Engineer: How does a binder grip a surface that mixes exposed hydrocarbon, acidic side chains and bare backbone? That is the problem at this site on CsoS1, a carboxysome shell protein from Prochlorococcus marinus.

The target sequence is: MASETMGIALGMIETRGLVPAIEAADAMTKAAEVRLIGREFVGGGYVTVLVRGETGAVNAAVRAGADACERVGDGLVAAHIIARPHREVEPALGNGNFLGQKD

The starting binder, an 80-residue minibinder, is: DPDNYHFDEGVIQEVAGFSRDAFRYVKRILAGMAGKEVLLNQFDEKADQILDAQEKGEDSKKAARQLLAVIVKLMLAHNQ

A model of the two together, with the target as the first chain:
Amino acid sequence: MASETMGIALGMIETRGLVPAIEAADAMTKAAEVRLIGREFVGGGYVTVLVRGETGAVNAAVRAGADACERVGDGLVAAHIIARPHREVEPALGNGNFLGQKD
Amino acid sequence: DPDNYHFDEGVIQEVAGFSRDAFRYVKRILAGMAGKEVLLNQFDEKADQILDAQEKGEDSKKAARQLLAVIVKLMLAHNQ
Repeated sequence: MASETMGIALGMIETRGLVPAIEAADAMTKAAEVRLIGREFVGGGYVTVLVRGETGAVNAAVRAGADACERVGDGLVAAHIIARPHREVEPALGNGNFLGQKD
Repeated sequence: DPDNYHFDEGVIQEVAGFSRDAFRYVKRILAGMAGKEVLLNQFDEKADQILDAQEKGEDSKKAARQLLAVIVKLMLAHNQ
């Protein structure tokens, strides 16, 4: 693991189902130095995978994750990168739960 | 505590319906992400409970929620 200040970029992949989400998370973490942080359920089986890291690392990770999802059929719904998330977003991201929400 | 995780019902139903081959596939990926033997053993225990419940026609959703919690721990353990 890199230092606790690894980077501020946020990568997001939304998948249709759990298996594509696990595939994406595996591919993202192997492609670049990123941390898995959490996700939001949207309902109906959609899963969002969130990573943090340096901008270049997040970009590489999101590309790899999207490619992995496409190998699992119609698994990819969306992919996004936020290079410099606003400071007020940070607390919400830190409370995220991978595959679920904490109340 | 499984009740502290509010998993999507669609994801719970997906896991509750996994075949033995699907569990093996998912475990292989998770083991490659994090070699946490205790968690991987818990994965096996919960997967076996789900498969047993399926065979008996019993509700497997409680075991599925518990397995989802183990999956989350395995995926996040990569960061460690």

Analyst: The target offers a helix bearing Leu18, Val19, Ile22, Glu23 and Asp26, then a stretch running from Leu36 past Phe41 into a glycine-rich loop. Every structure and outcome here comes from computer prediction, with nothing measured in a lab.

Engineer: Any binding benefit from G10L?

Analyst: Yes, a predicted benefit, so it is carried forward. Gly10, in the binder's first helix, only grazes target Gly45, whereas leucine rests against Gly44 and Gly45. Glycines leave their backbone exposed, and covering it plausibly outweighs binder Val11 losing touch with target Phe41.

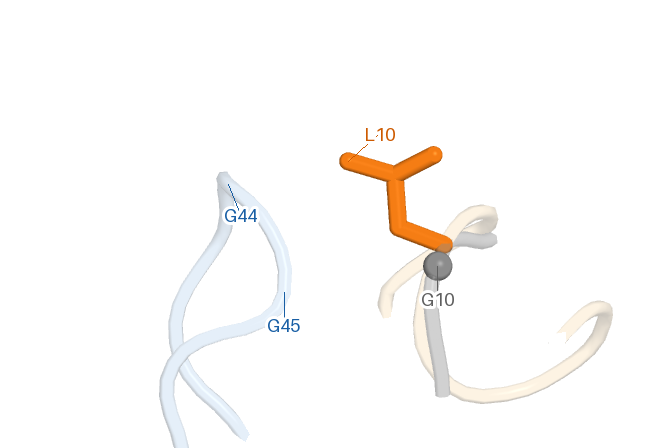
G10L beside Gly44 and Gly45, with the old side chain gray, the new one orange and target residues blue. Only one of the repeated predictions is pictured each time, with dashes for its possible hydrogen bonds; the text follows the consensus of the predictions, so the two can differ.

Engineer: Tell me whether M33Y affects how the binder binds the target.

Analyst: It seems to: predicted binding weakens. Met33, in the second helix, lies against target Ala25 and Asp26, but tyrosine keeps only Asp26. Binder Asp8 also loses its hydrogen bond to the target's Gly44 backbone. A rigid ring probably fits here less well than a flexible chain.

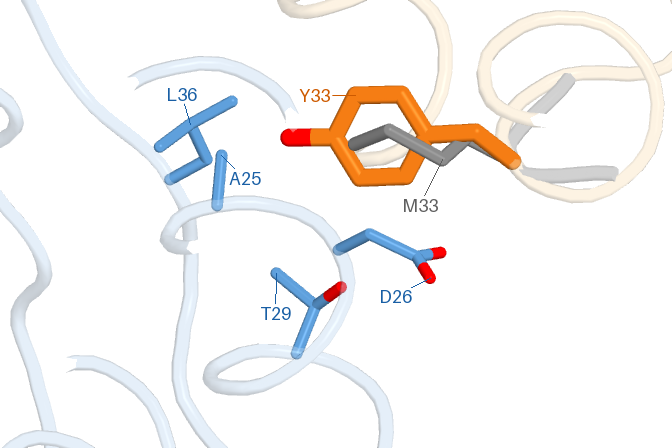
M33Y with target Ala25, Asp26, Thr29 and Leu36.

Engineer: Does E14R strengthen the binder's hold?

Analyst: No, predicted binding gets far weaker, with no reliable pose. Binder Glu14 touches target Gly17 and Leu18 and hydrogen-bonds to the Leu18 backbone. Free backbone NH groups near the start of a helix welcome a carboxylate, and positively charged arginine likely cannot stand in.

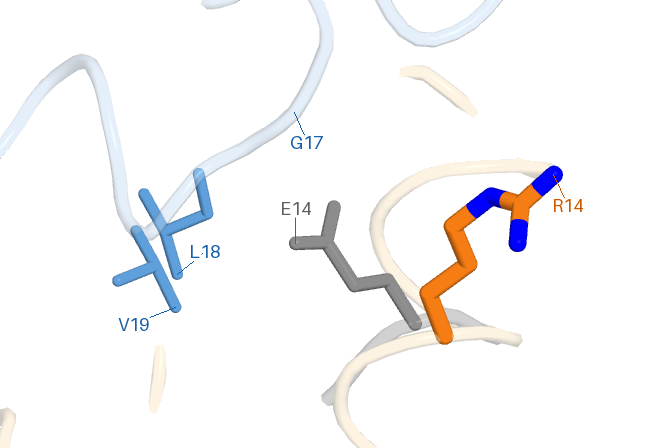
E14R laid onto the earlier design's pose, with target Gly17, Leu18 and Val19.

Engineer: Does the V26I+I29M mutant bind more tightly than the best design so far?

Analyst: No, modelled binding is essentially unchanged, and the pair is set aside. In the second helix, Ile26 adds target Val19 to valine's contact with Ile22. Met29 keeps Ile22 but trades Asp26 for Glu23. Both stay hydrophobic, which may explain the tolerance.

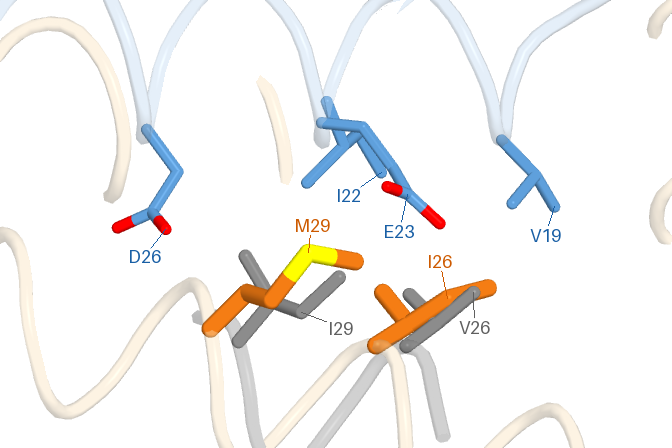
V26I+I29M with target Val19, Ile22, Glu23 and Asp26.

Engineer: Is V11L+E14Q an upgrade?

Analyst: No, it's a predicted downgrade. Binder residue 11 moves from target Gly45 to Leu18 and Val47, and its neighbor Leu10 loses Gly45. Gln14 keeps the backbone hydrogen bond but loses the packing against Gly17 and Leu18. The missing charge or the uncovered loop could be responsible.

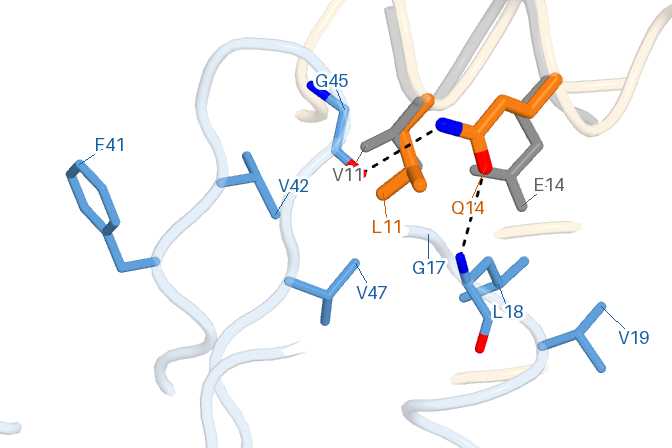
V11L+E14Q with target Gly17, Leu18, Val19, Phe41, Val42, Gly45 and Val47.

Engineer: Any benefit from V11L+Y25F+M75I+L76A?

Analyst: None. It's a large predicted liability, and the binder shifts position. Phe25, in the second helix, keeps target Val19 but lacks tyrosine's hydroxyl for bonding to Glu23. In the fourth helix, Ala76 gives up leucine's contacts with target Leu36 and Ile37. Leu11 adds target Gly17 and Val47, and Ile75 reaches Phe98, yet these evidently don't compensate. No single substitution can be blamed.

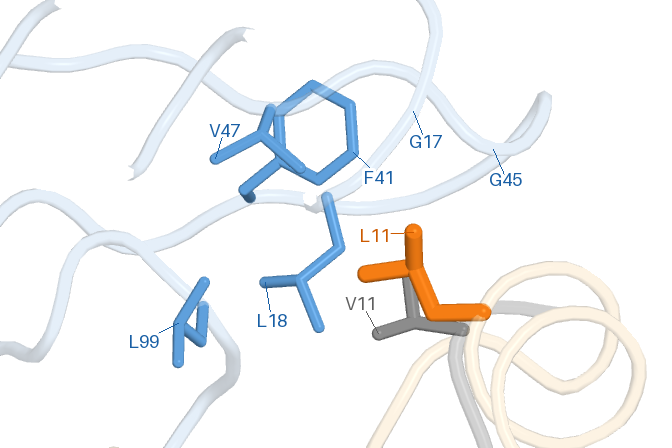
V11L with target Gly17, Leu18, Phe41, Gly45, Val47 and Leu99.

Engineer: Tell me whether Y25F+L76R affects binding.

Analyst: It seems to: predicted binding weakens sharply, and no dependable pose emerges. The hydroxyl that bonds to target Glu23 is gone again, and a charge replaces the leucine facing nonpolar target Leu36 and Ile37. Both mutants with Y25F also alter position 76, so the effects remain entangled.

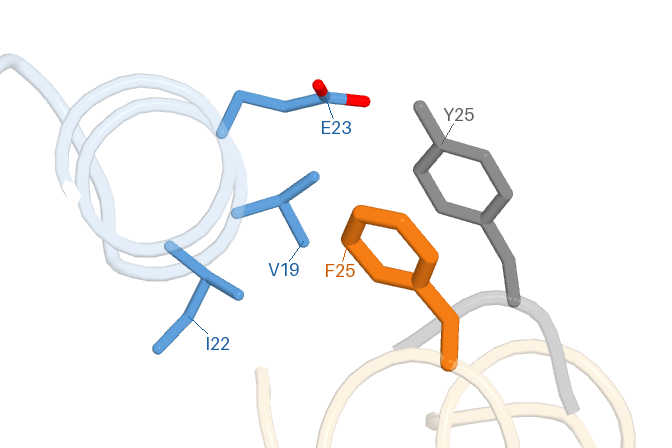
Y25F with target Val19, Ile22 and Glu23.

Engineer: Does L68N strengthen the hold?

Analyst: No, computed binding gets weaker. Leu68, in the fourth helix, nestles against target Leu18 and Phe41. Asparagine hydrogen-bonds to target Arg39 instead, and binder Val72 loses Phe41. Polar bonds, which compete with water, seem a poor exchange for buried hydrocarbon here.

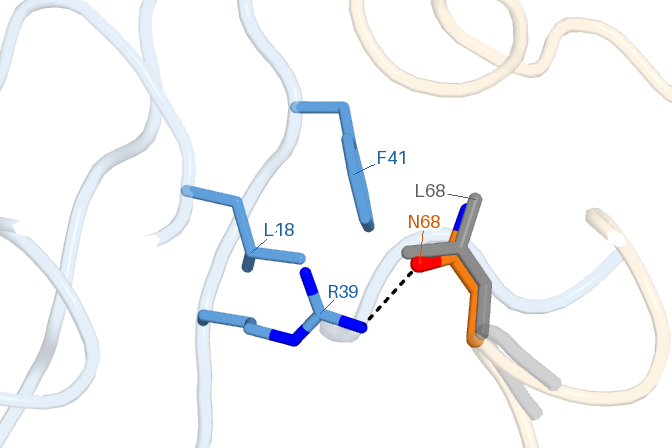
L68N with target Leu18, Arg39 and Phe41.

Engineer: Does E14D+Y25W+L30V+M33F bind more tightly than the best design so far?

Analyst: No, predicted binding is far weaker, and the pose is too uncertain to read. Aspartate shortens the reach toward the target's Leu18 backbone, and valine the reach toward Ile22. Tryptophan removes the hydroxyl facing Glu23, while phenylalanine puts a ring by Ala25 and Asp26. Any of these could hurt.

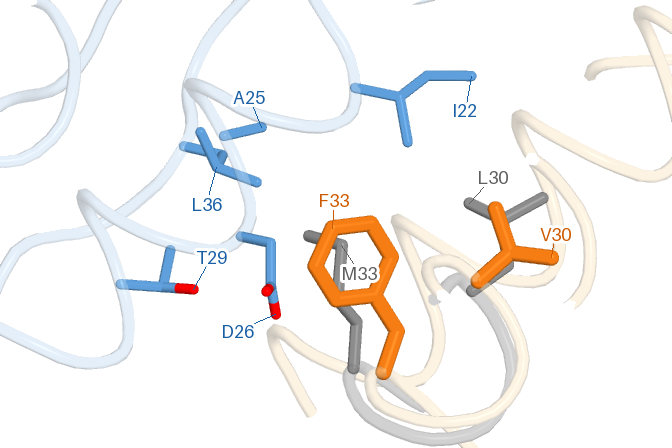
L30V+M33F with target Ile22, Ala25, Asp26, Thr29 and Leu36.

Engineer: Is D1S+F18M an upgrade?

Analyst: Yes, it's a predicted upgrade, and both substitutions stay. Binder residue 1 has no lasting target contact either way. Phe18, in a binder loop, touches target Val19, while methionine makes no steady contact. The contacts don't explain this gain.

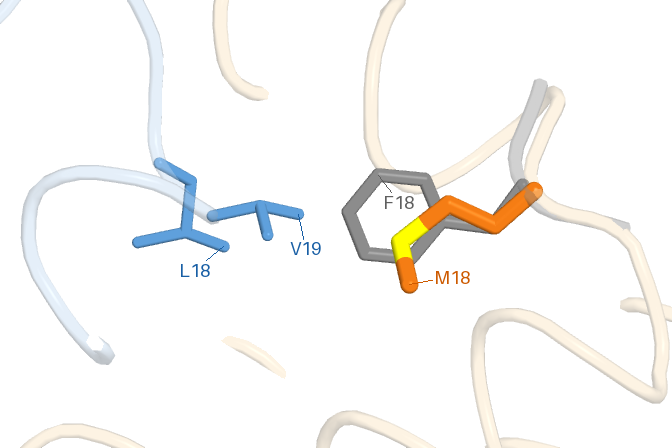
F18M with target Leu18 and Val19.

Engineer: Any benefit from S1A+F7N+I29L+L76I?

Analyst: None. It's a major liability in the prediction. Residue 1 stays off the interface. Binder loop residue 7 leaves target Phe41 for Val42 and Gly43, hydrogen-bonding to the latter's backbone. Leu29 loses target Asp26, and Ile76 loses Leu36. Side-chain shape may matter as well as greasiness, though the causes can't be separated.

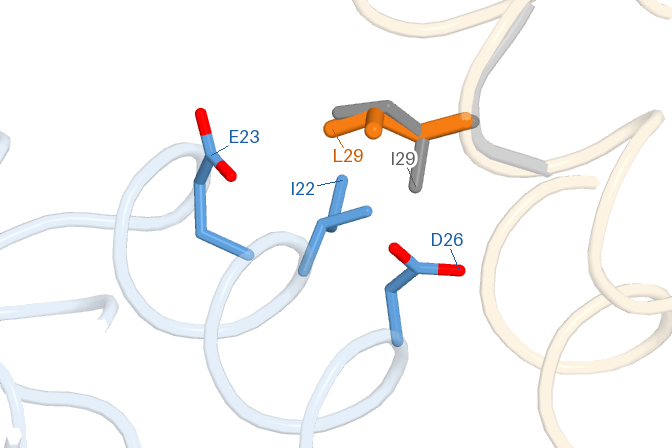
I29L with target Ile22, Glu23 and Asp26.

Engineer: Tell me whether E9G+A22E+A34S+G35K affects binding.

Analyst: It seems to: predicted binding improves, and this becomes the best design so far. None of these binder positions steadily touches the target, before or after. Elsewhere, binder His78 takes over from Asn79 in touching target Leu36 and bonding to its backbone, and Leu76 gains Ile37. The effect looks indirect and belongs to the group as a whole.

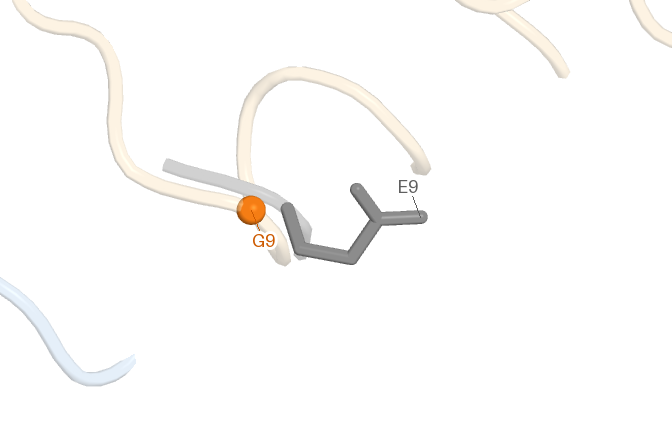
E9G, with no target residue close enough to be drawn.

Engineer: Does F7I+I71L strengthen the hold?

Analyst: No, modelled binding gets weaker. Ile7 only brushes target Phe41, where phenylalanine sat against it. In the fourth helix, Leu71 keeps target Ile22 and adds Leu18, but binder Leu30 loses Ile22 and Asp8 loses its bond to target Gly44. Either substitution might unsettle its neighbors.

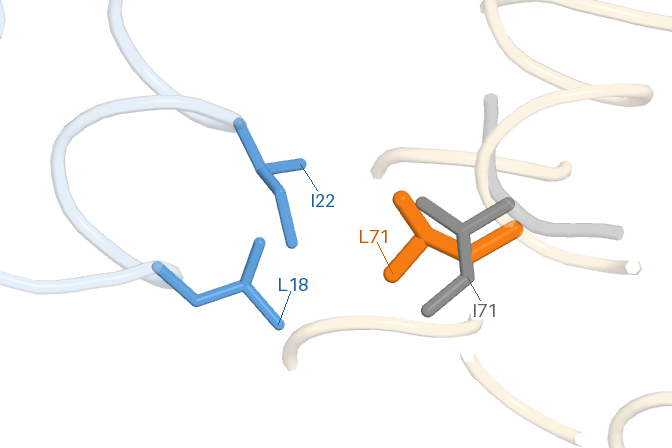
I71L with target Leu18 and Ile22.

Engineer: Does the F7Y mutant bind more tightly than the best design so far?

Analyst: No, predicted binding is essentially unchanged, so Phe7 stays. Tyrosine leaves target Phe41 for Leu99, while binder Tyr5 and His6 pick up Asn97 and Gln101 in the target's tail. These new contacts may offset the lost one.

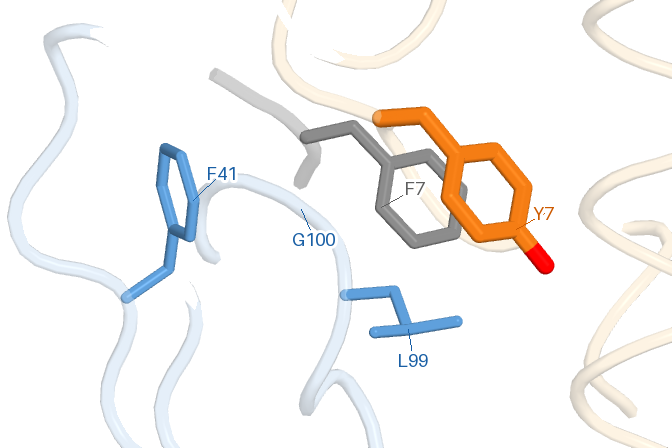
F7Y with target Phe41, Leu99 and Gly100.

Engineer: Is L30F an upgrade?

Analyst: No, it's a steep predicted downgrade. Binder Leu30 touches target Ile22, but phenylalanine finds no steady partner and the pose moves. Binder Met33 loses target Ala25 and Asp26, and Leu76 loses Leu36, while binder Arg28 gains a salt bridge to Glu23. The ring is probably too bulky for the original arrangement.

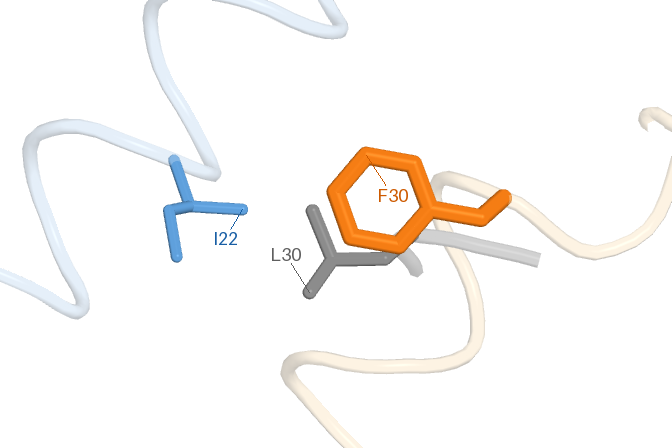
L30F with target Ile22.

Engineer: Any benefit from F7Y+M75Y?

Analyst: None. It's a large computed liability. Tyr7 again meets target Leu99. Binder Met75 only skims target Ile22, Ala25 and Leu36, while tyrosine presses on Leu36. Meanwhile binder Leu10, Met33 and Leu68 lose target Gly45, Ala25 and Leu18, respectively. Since F7Y alone is neutral, M75Y is the likely cause, perhaps by wedging the surfaces apart.

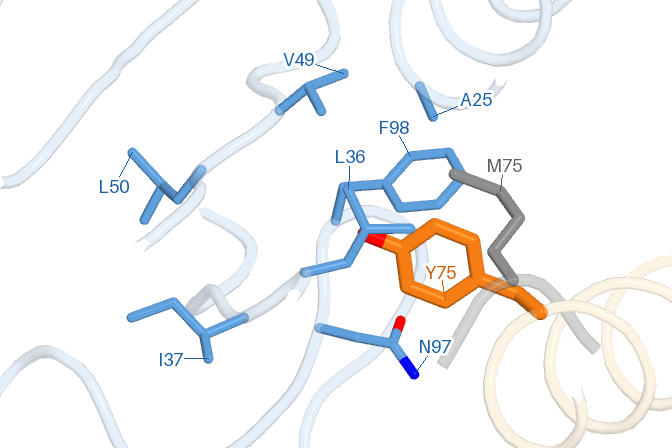
M75Y with target Ala25, Leu36, Ile37, Val49, Leu50, Asn97 and Phe98.

Engineer: Which design comes out best overall?

Analyst: The one combining G10L, D1S+F18M and E9G+A22E+A34S+G35K. It has a confidently modelled interface and is predicted to bind far better than the start.

Its sequence is: SPDNYHFDGLVIQEVAGMSRDEFRYVKRILAGMSKKEVLLNQFDEKADQILDAQEKGEDSKKAARQLLAVIVKLMLAHNQ

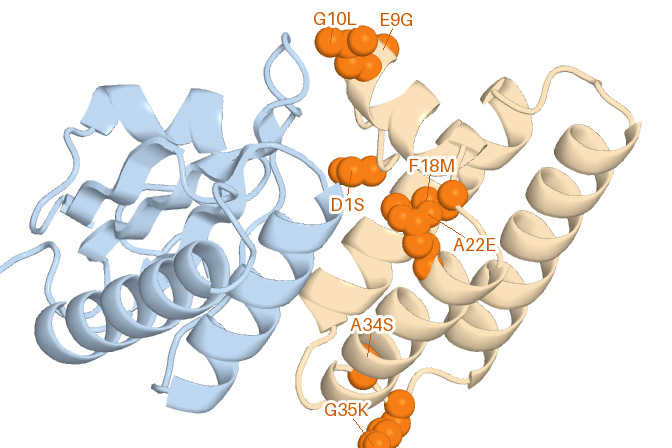
The final complex, with the target pale blue, the binder pale orange and side chains that differ from the start as orange spheres.

Engineer: What does this target want from a binder?

Analyst: The predictions favor aliphatic side chains over its nonpolar patches. Binder Leu10 and Val11 cover the glycine loop, Leu68 meets target Leu18, and Val72 meets Phe41. Binder Ile29, Leu30 and Ile71 surround target Ile22, Met33 lies over Ala25 and Asp26, and Leu76 covers Leu36 through Gly38. Position 7 accepts phenylalanine or tyrosine.

The favored polar contacts run mostly to target backbone: binder Glu14 to Leu18, Asp8 to Gly44 and Gly45, and His78 to Leu36. Binder Tyr25 adds a hydroxyl for target Glu23. Of these, only position 14 is substituted alone, so the others' importance is less certain.

The predictions argue against a positive charge at binder position 14, asparagine in place of Leu68, and aromatic rings at 30, 33 and probably 75. They also caution against replacing Tyr25 or Leu76, though those changes only appear in combinations.